# Substitutions in a nanobody designed against archaeal ribosomal protein uS17

The target is small ribosomal subunit protein uS17 from Archaea.

Target sequence: MARDIGLNVPVPETDCSDVNCPFHGTLPVRGQVITGKVVSDKMTGSIVVQRDYLHFVRKYQRYEKRSSKIHAHNPPCLHARVGDMVSIAECRPISKTKTYVVVEVNRS

Starting nanobody, numbered sequentially along the chain: QVQLVESGGGLVQAGGSLRLSCAASGFDHEIEKEAWYRQAPGKEREWVAAIYPITGSTKYADSVKGRFTISRDNAKNTVYLQMNSLKPEDTAVYYCYVQSNNLYWGQGTQVTVSA

Here is the predicted structure of the unmutated complex.
Amino acid sequence: MARDIGLNVPVPETDCSDVNCPFHGTLPVRGQVITGKVVSDKMTGSIVVQRDYLHFVRKYQRYEKRSSKIHAHNPPCLHARVGDMVSIAECRPISKTKTYVVVEVNRS
Amino acid sequence: QVQLVESGGGLVQAGGSLRLSCAASGFDHEIEKEAWYRQAPGKEREWVAAIYPITGSTKYADSVKGRFTISRDNAKNTVYLQMNSLKPEDTAVYYCYVQSNNLYWGQGTQVTVSA
Repeated sequence: MARDIGLNVPVPETDCSDVNCPFHGTLPVRGQVITGKVVSDKMTGSIVVQRDYLHFVRKYQRYEKRSSKIHAHNPPCLHARVGDMVSIAECRPISKTKTYVVVEVNRS
Repeated sequence: QVQLVESGGGLVQAGGSLRLSCAASGFDHEIEKEAWYRQAPGKEREWVAAIYPITGSTKYADSVKGRFTISRDNAKNTVYLQMNSLKPEDTAVYYCYVQSNNLYWGQGTQVTVSA
């Protein structure tokens, strides 16, 4: 049974037993949610998400598309894969570089 | 104040077409994702299609691929769902969903496809 995580995201269709799952474990999440594309899923339970965003460049008085990479925890109930679009929410550090967790997946 | 206004739902015979619209207003932040979800009676809400305005990328659920097209008018912050070759299985309440600094849902518009 999935918890209410305090976000307006759809509830996952499957259950899991991951203690770091915001829905089925005890990991609290913050309200800020970021969208990105999964570019790596090589490590069990982890993904790398590429976030594209617009950056205002004062010299040219215009926005430029830029990107950054974010490490996120990948709960088994969501099972994000390379090529999927994901929404990730900020959480307490799960590891030194991993402070986000997947809360929604939109597969290709 | 953020507002999502959905329109375009209705009753249509199988094989027909509908175009849903969702006008978004009052956003202070970049819109990162716009999507349509649907919920049939007795079923969980399911994702249908998404557009990611920064890149222009679109994604579709397998059940609608080739029949539905998501698009947006950047000047109006309006997202559309063109639904062609409709089937009775497409009958549901369709919800507009926008991700920006927060997550926003529309109130839903009913689509009913008769055999």

All structures and effects on binding described here come from computational prediction, with none measured in the laboratory.

## Round 1: Y52D+I54F

The CDR2 substitutions Y52D+I54F are computed to be strongly unfavorable, so the starting design remains the baseline. There, binder Tyr52 packs against target Thr35 and Met85 and hydrogen-bonds to Asn106, while binder Ile54 rests on target Asp52, Tyr53 and Leu54. The variant has no reliable pose. Replacing a ring with a small charged group could be costly, as could enlarging position 54, but the two effects cannot be separated.

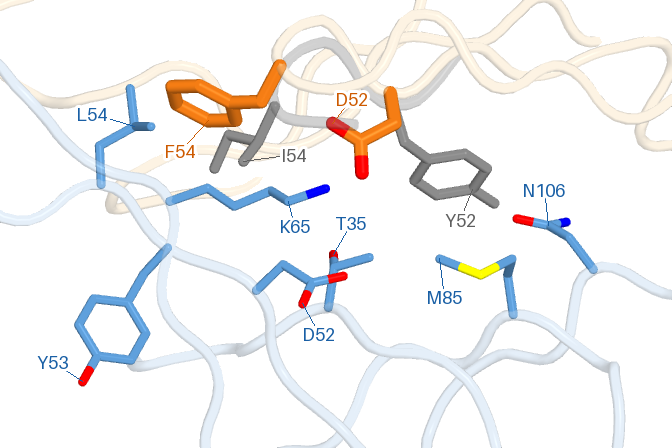
Y52D+I54F laid onto the earlier pose near target Thr35, Tyr53 and Met85, with old side chains gray, new ones orange and target residues blue. Throughout, dashed lines are the polar contacts of just the one model drawn; some don't hold up in repeat predictions, and the text doesn't count them.

## Round 2: N102R

N102R, in CDR3, is predicted to be tolerated, with essentially no effect, and is not retained. Neither asparagine nor arginine touches the target consistently, so the added charge appears to have no partner.

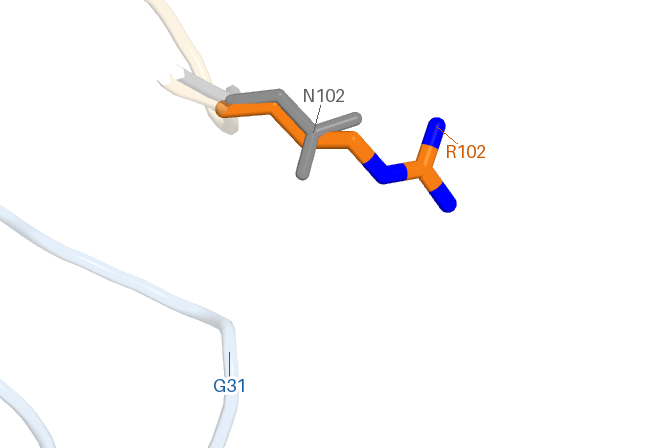
N102R beside target Gly31.

## Round 3: Y52W

With Y52W in CDR2, predicted affinity increases greatly, and the variant becomes the baseline. The tyrosine packed on target Thr35 and Met85 and hydrogen-bonded to Asn106. Tryptophan instead hydrogen-bonds to Thr35 and packs on Met85 and Asn106. The indole, with its broad face and NH donor, probably fits this partly polar strand surface better. The gain comes despite the loss of hydrogen bonds from binder Glu32, Tyr97 and Leu103 to target Thr35, Glu104 and Asn8, respectively.

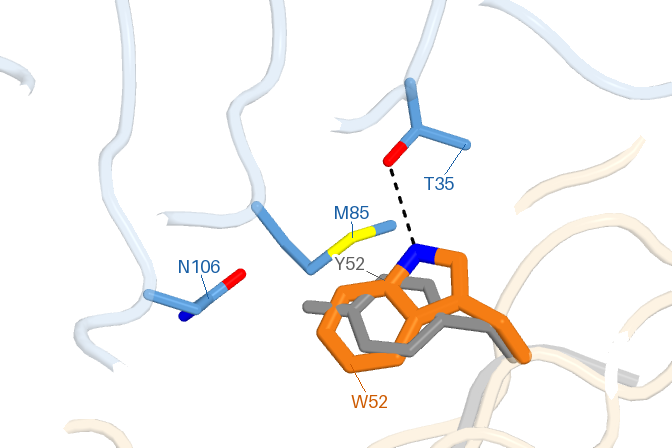
Y52W with target Thr35, Met85 and Asn106.

## Round 4: I54H

I54H underperforms severely in silico and is discarded. In the baseline, this CDR2 isoleucine lies against target Asp52, Tyr53, Leu54 and Lys65, whereas the histidine variant cannot be placed with confidence. A flat, polar imidazole may be a poor replacement for a branched hydrocarbon on this patch.

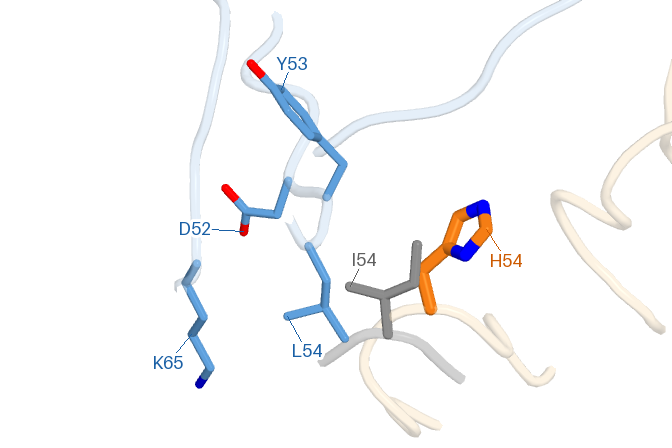
I54H with target Asp52, Tyr53, Leu54 and Lys65.

## Round 5: I54T

The predicted effect of I54T is strongly negative, and isoleucine stays. Threonine only grazes target Asp52, giving up Tyr53, Leu54 and Lys65. It shares isoleucine's β-branch but is shorter and more polar, which suggests that nonpolar reach matters. Restored hydrogen bonds from binder Tyr97 and Leu103 do not make up the difference.

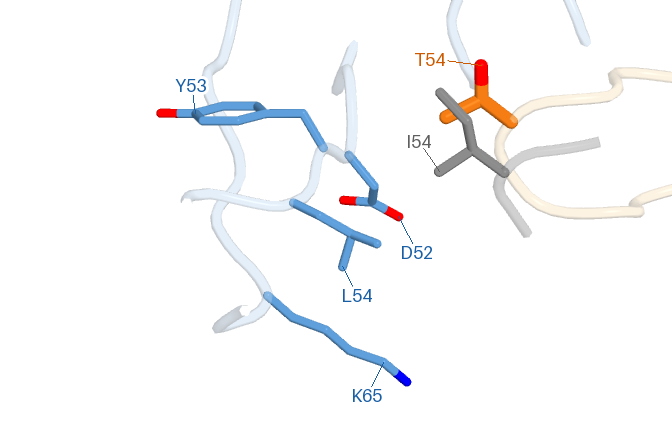
I54T with target Asp52, Tyr53, Leu54 and Lys65.

## Round 6: I54Y

I54Y is predicted to be highly damaging and is set aside. Tyrosine still packs against target Asp52, Tyr53 and Leu54, but no longer Lys65. Binder Thr55 also loses target Asp52, and binder Gln99 loses target Thr35. Covering the patch therefore seems insufficient: the rigid ring may disturb how neighboring residues sit.

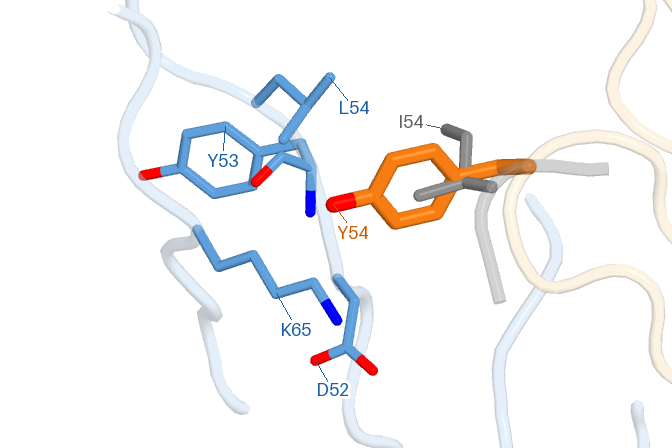
I54Y with target Asp52, Tyr53, Leu54 and Lys65.

## Round 7: W52M

Predicted affinity decreases sharply with W52M, so tryptophan is kept. The indole's hydrogen bond to target Thr35 and its packing on Met85 and Asn106 give way to an uncertain pose. Methionine is hydrophobic but lacks both the broad ring and the donor, and either could matter.

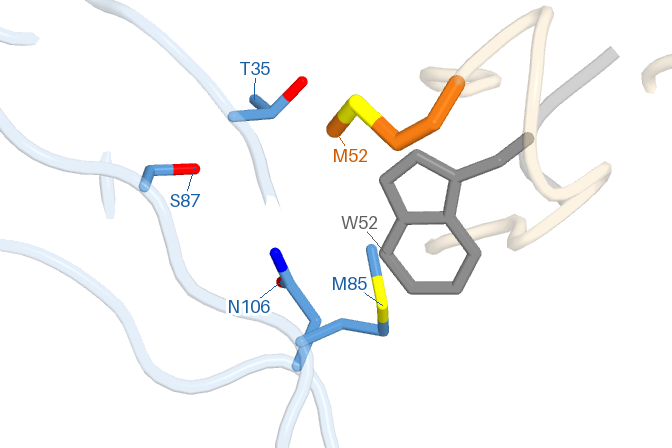
W52M with target Thr35, Met85, Ser87 and Asn106.

## Round 8: Q99L

Q99L, in CDR3, is computed to be favorable and joins Y52W in the baseline. Glutamine hydrogen-bonded to the backbone of target Val33 and packed on Thr35. Leucine gives up that bond but packs along Val33, Ile34 and Thr35, a largely nonpolar stretch of strand that plausibly prefers a hydrocarbon to an amide. Elsewhere, binder Trp52 gains packing on target Thr35, and binder Lys65 reaches target Ser108 and bonds to its backbone.

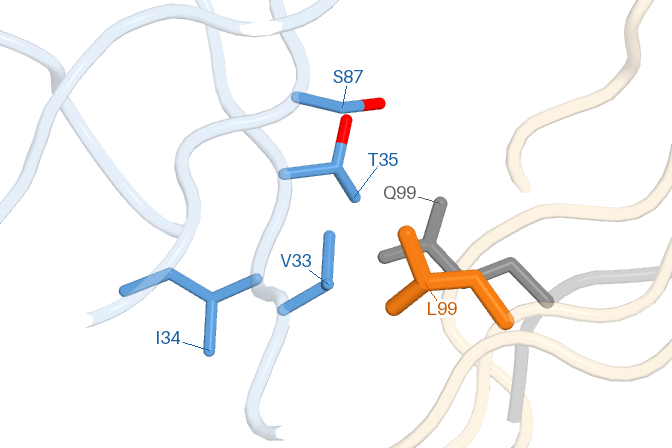
Q99L with target Val33, Ile34, Thr35 and Ser87.

## Round 9: T55Y+L103F

T55Y+L103F leaves predicted affinity about unchanged and is not adopted. In CDR2, Thr55 touched only target Asp52, while tyrosine hydrogen-bonds to the backbones of Thr35 and Asp52 and packs on Gly36, Arg51, Asp52 and Met85. In CDR3, Leu103 touched only target Leu7, while phenylalanine also covers Asn8, Val9, Val33, Ser87 and Val103, with a backbone hydrogen bond to Asn8.

Losses may offset this wider footprint. Binder Lys33 and Trp52 no longer hydrogen-bond to target Ser87 and Thr35, respectively, and binder Tyr37 stops packing on target Glu104.

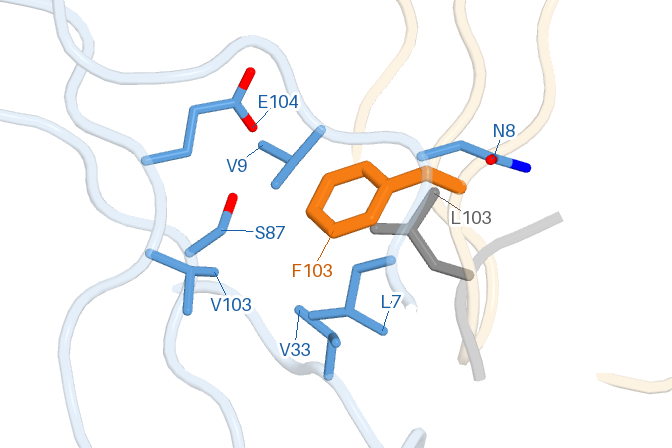
L103F with target Leu7, Asn8, Val9, Val33, Ser87 and Val103.

## Round 10: S100A+L103F

The CDR3 pair S100A+L103F underperforms the baseline in silico and is dropped. Position 100 makes no stable target contact as either serine or alanine. Phe103 again extends from target Leu7 toward Val33, Ser87 and Val103, and binder Lys33 and Tyr37 suffer the same losses as before. This recurrence casts suspicion on the phenylalanine, although the round does not isolate it.

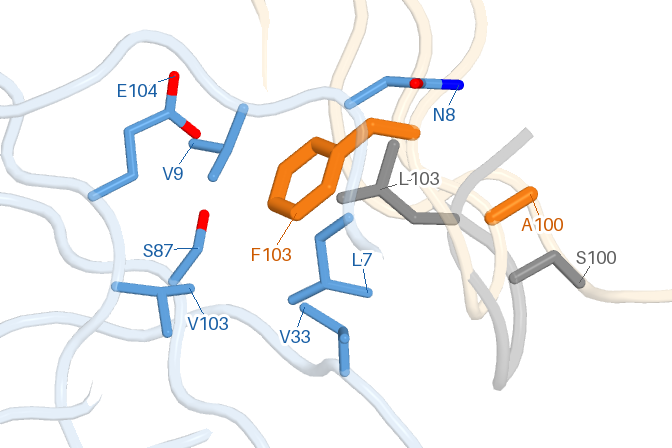
S100A+L103F near target Leu7, Val9, Val33, Ser87 and Val103.

## Round 11: K33L+L99V

The predicted effect of K33L+L99V is strongly negative, and the baseline stands. Binder Lys33, in CDR1, forms a salt bridge with target Glu104 and hydrogen-bonds to Ser87 and Asn106, none of which a leucine side chain can do. Valine at CDR3 position 99 shortens the side chain lying along target Val33, Ile34 and Thr35. No dependable pose emerges, and either substitution or both could be responsible.

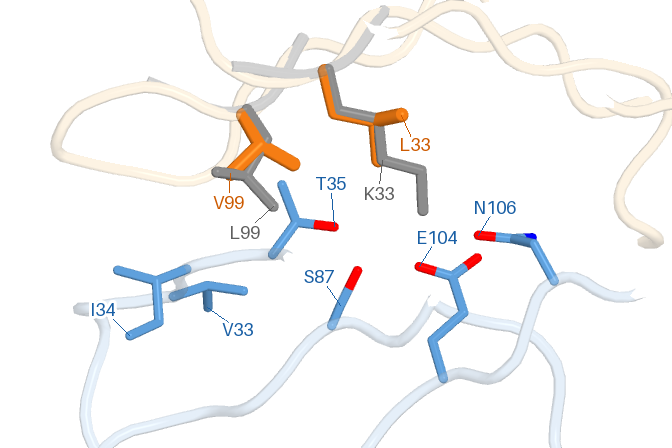
K33L+L99V laid onto the earlier pose near target Val33, Thr35, Ser87, Glu104 and Asn106.

## Round 12: L103F

On its own, L103F is computed to be unfavorable, and leucine is retained. The ring again reaches well beyond target Leu7, but binder Lys33 loses its bond to target Ser87, and framework residues Tyr37 and Trp47 lose packing on target Glu104 and Asn106. Phenylalanine may crowd this polar network.

The substitution could thus account for the result of round 10. It also suggests that T55Y provided some compensation in round 9.

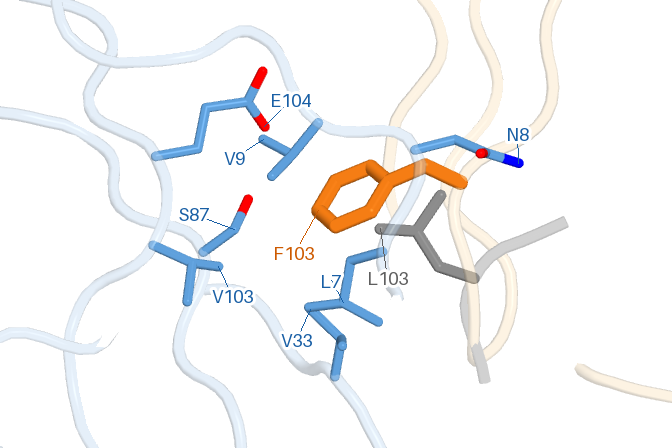
L103F with target Leu7, Val9, Val33, Ser87, Val103 and Glu104.

## Round 13: S57I

S57I, in CDR2, is predicted to be tolerated without benefit and is not carried forward. Serine had no lasting target contact, whereas isoleucine packs on target Met85. Binder Tyr97 meanwhile loses its hydrogen bond to target Ser87. The changes may cancel, or further packing may add little where binder Trp52 already covers the methionine.

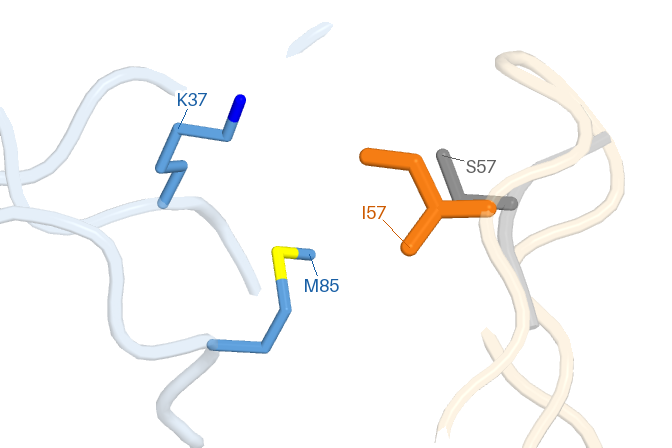
S57I with target Lys37 and Met85.

## Round 14: N102R+L103F

The predicted effect of N102R+L103F is neutral, leaving the baseline in place. Binder Asn102 brushes target Gly31 and Gln32, and arginine brushes only Gly31. Phe103 spreads over its usual patch and onto target Glu104, with the familiar losses at binder Lys33 and Tyr37. Since L103F alone underperforms, arginine may offset its cost, though so faint a contact does not explain how.

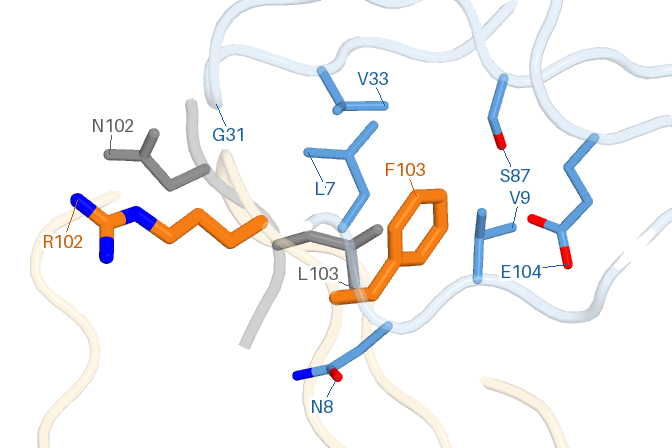
N102R+L103F with target Leu7, Gly31, Val33, Ser87 and Glu104.

## Round 15: W52M+N101R

Predicted affinity decreases with W52M+N101R, and neither substitution is kept. This time Met52 has a defined position, packing on target Thr35, Gly36 and Met85, but it lacks tryptophan's hydrogen bond to Thr35 and contact with Asn106. CDR3 residue 101 pairs backbone to backbone with target Val33 as either asparagine or arginine. Given round 7, methionine is the likelier liability, although that round used an earlier baseline.

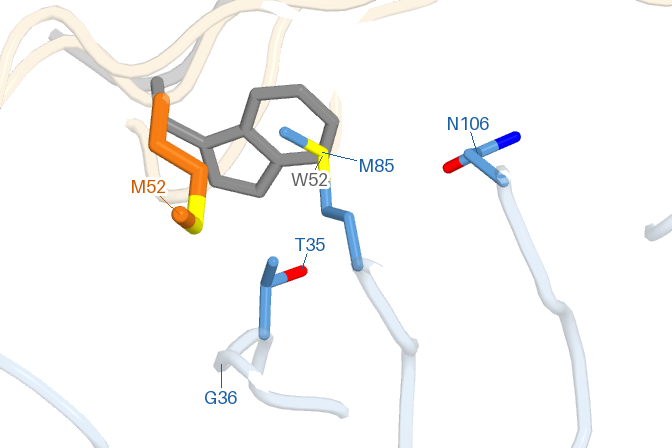
W52M with target Thr35, Gly36, Met85 and Asn106.

## Round 16: I54P

I54P is predicted to be severely damaging and is rejected. Isoleucine packs on target Asp52, Tyr53 and Leu54, while proline scarcely reaches Asp52, and neighboring binder Thr55 loses that residue too. Proline's short reach and constrained backbone probably both work against CDR2. With the histidine, threonine and tyrosine variants, this points to a need for an aliphatic side chain of about isoleucine's size and shape.

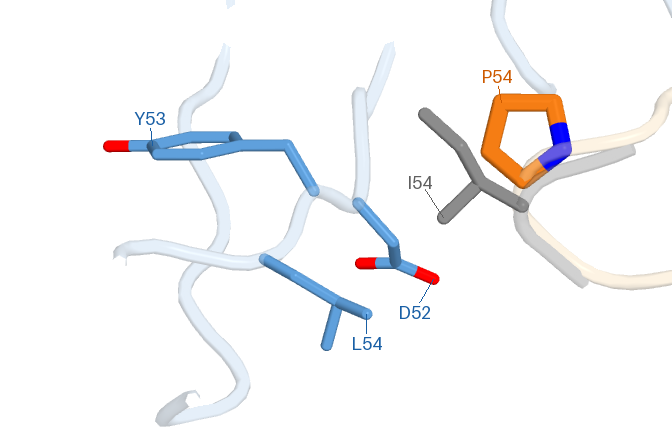
I54P with target Asp52, Tyr53 and Leu54.

## Round 17: H29Y+N102R

H29Y+N102R outperforms the baseline in silico and replaces it. Position 29, in CDR1, has no persistent target contact as histidine or tyrosine. In CDR3, Arg102 packs on target Gly31, where asparagine only skimmed Gly31 and Gln32, while binder Lys65 loses its packing on target Ser108. These small changes do not readily explain the gain. N102R alone was neutral in the starting design and H29Y is never tested alone, so neither can take the credit.

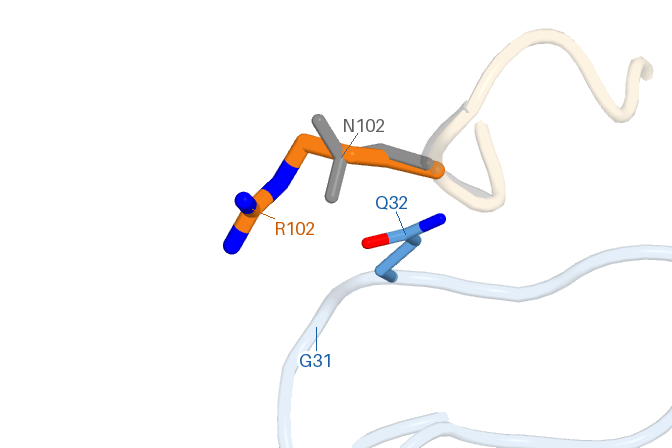
N102R with target Gly31 and Gln32.

## The final design and what uS17 favors

The best design carries H29Y+Y52W+Q99L+N102R. It has a confidently modelled interface and greatly outperforms the starting nanobody in silico.

Final sequence: QVQLVESGGGLVQAGGSLRLSCAASGFDYEIEKEAWYRQAPGKEREWVAAIWPITGSTKYADSVKGRFTISRDNAKNTVYLQMNSLKPEDTAVYYCYVLSNRLYWGQGTQVTVSA

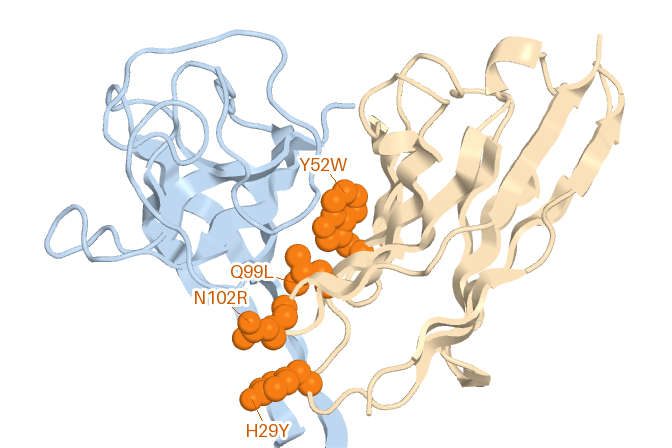
The final complex, with the target pale blue, the binder pale orange and the side chains that differ from the start as orange spheres.

The predictions favor close-fitting hydrophobic side chains on the target's strands. Binder position 52 does best as tryptophan, which covers target Met85 and Asn106 and hydrogen-bonds to Thr35. Position 54 favors isoleucine against target Asp52, Tyr53, Leu54 and Lys65, and position 99 favors leucine over glutamine beside target Val33 and Ile34.

The modelled interface also has a polar core. Binder Lys33, Tyr37 and Tyr97 converge on target Glu104, with Ser87 and Asn106 as further partners, and binder Glu32 pairs with target Arg51. Matching charges and hydrogen-bond donors appear worth preserving here, although these positions are not tested individually. At the edge, binder Leu103 and Trp105 meet the target's N-terminal loop, and Tyr29 with Arg102 is favored as a pair for reasons that remain unclear.

The predictions argue against methionine at position 52, against polar, aromatic or proline replacements at position 54, and against phenylalanine alone at position 103. Extra contact tends to bring no computed advantage when it comes with losses around target Ser87 and Glu104.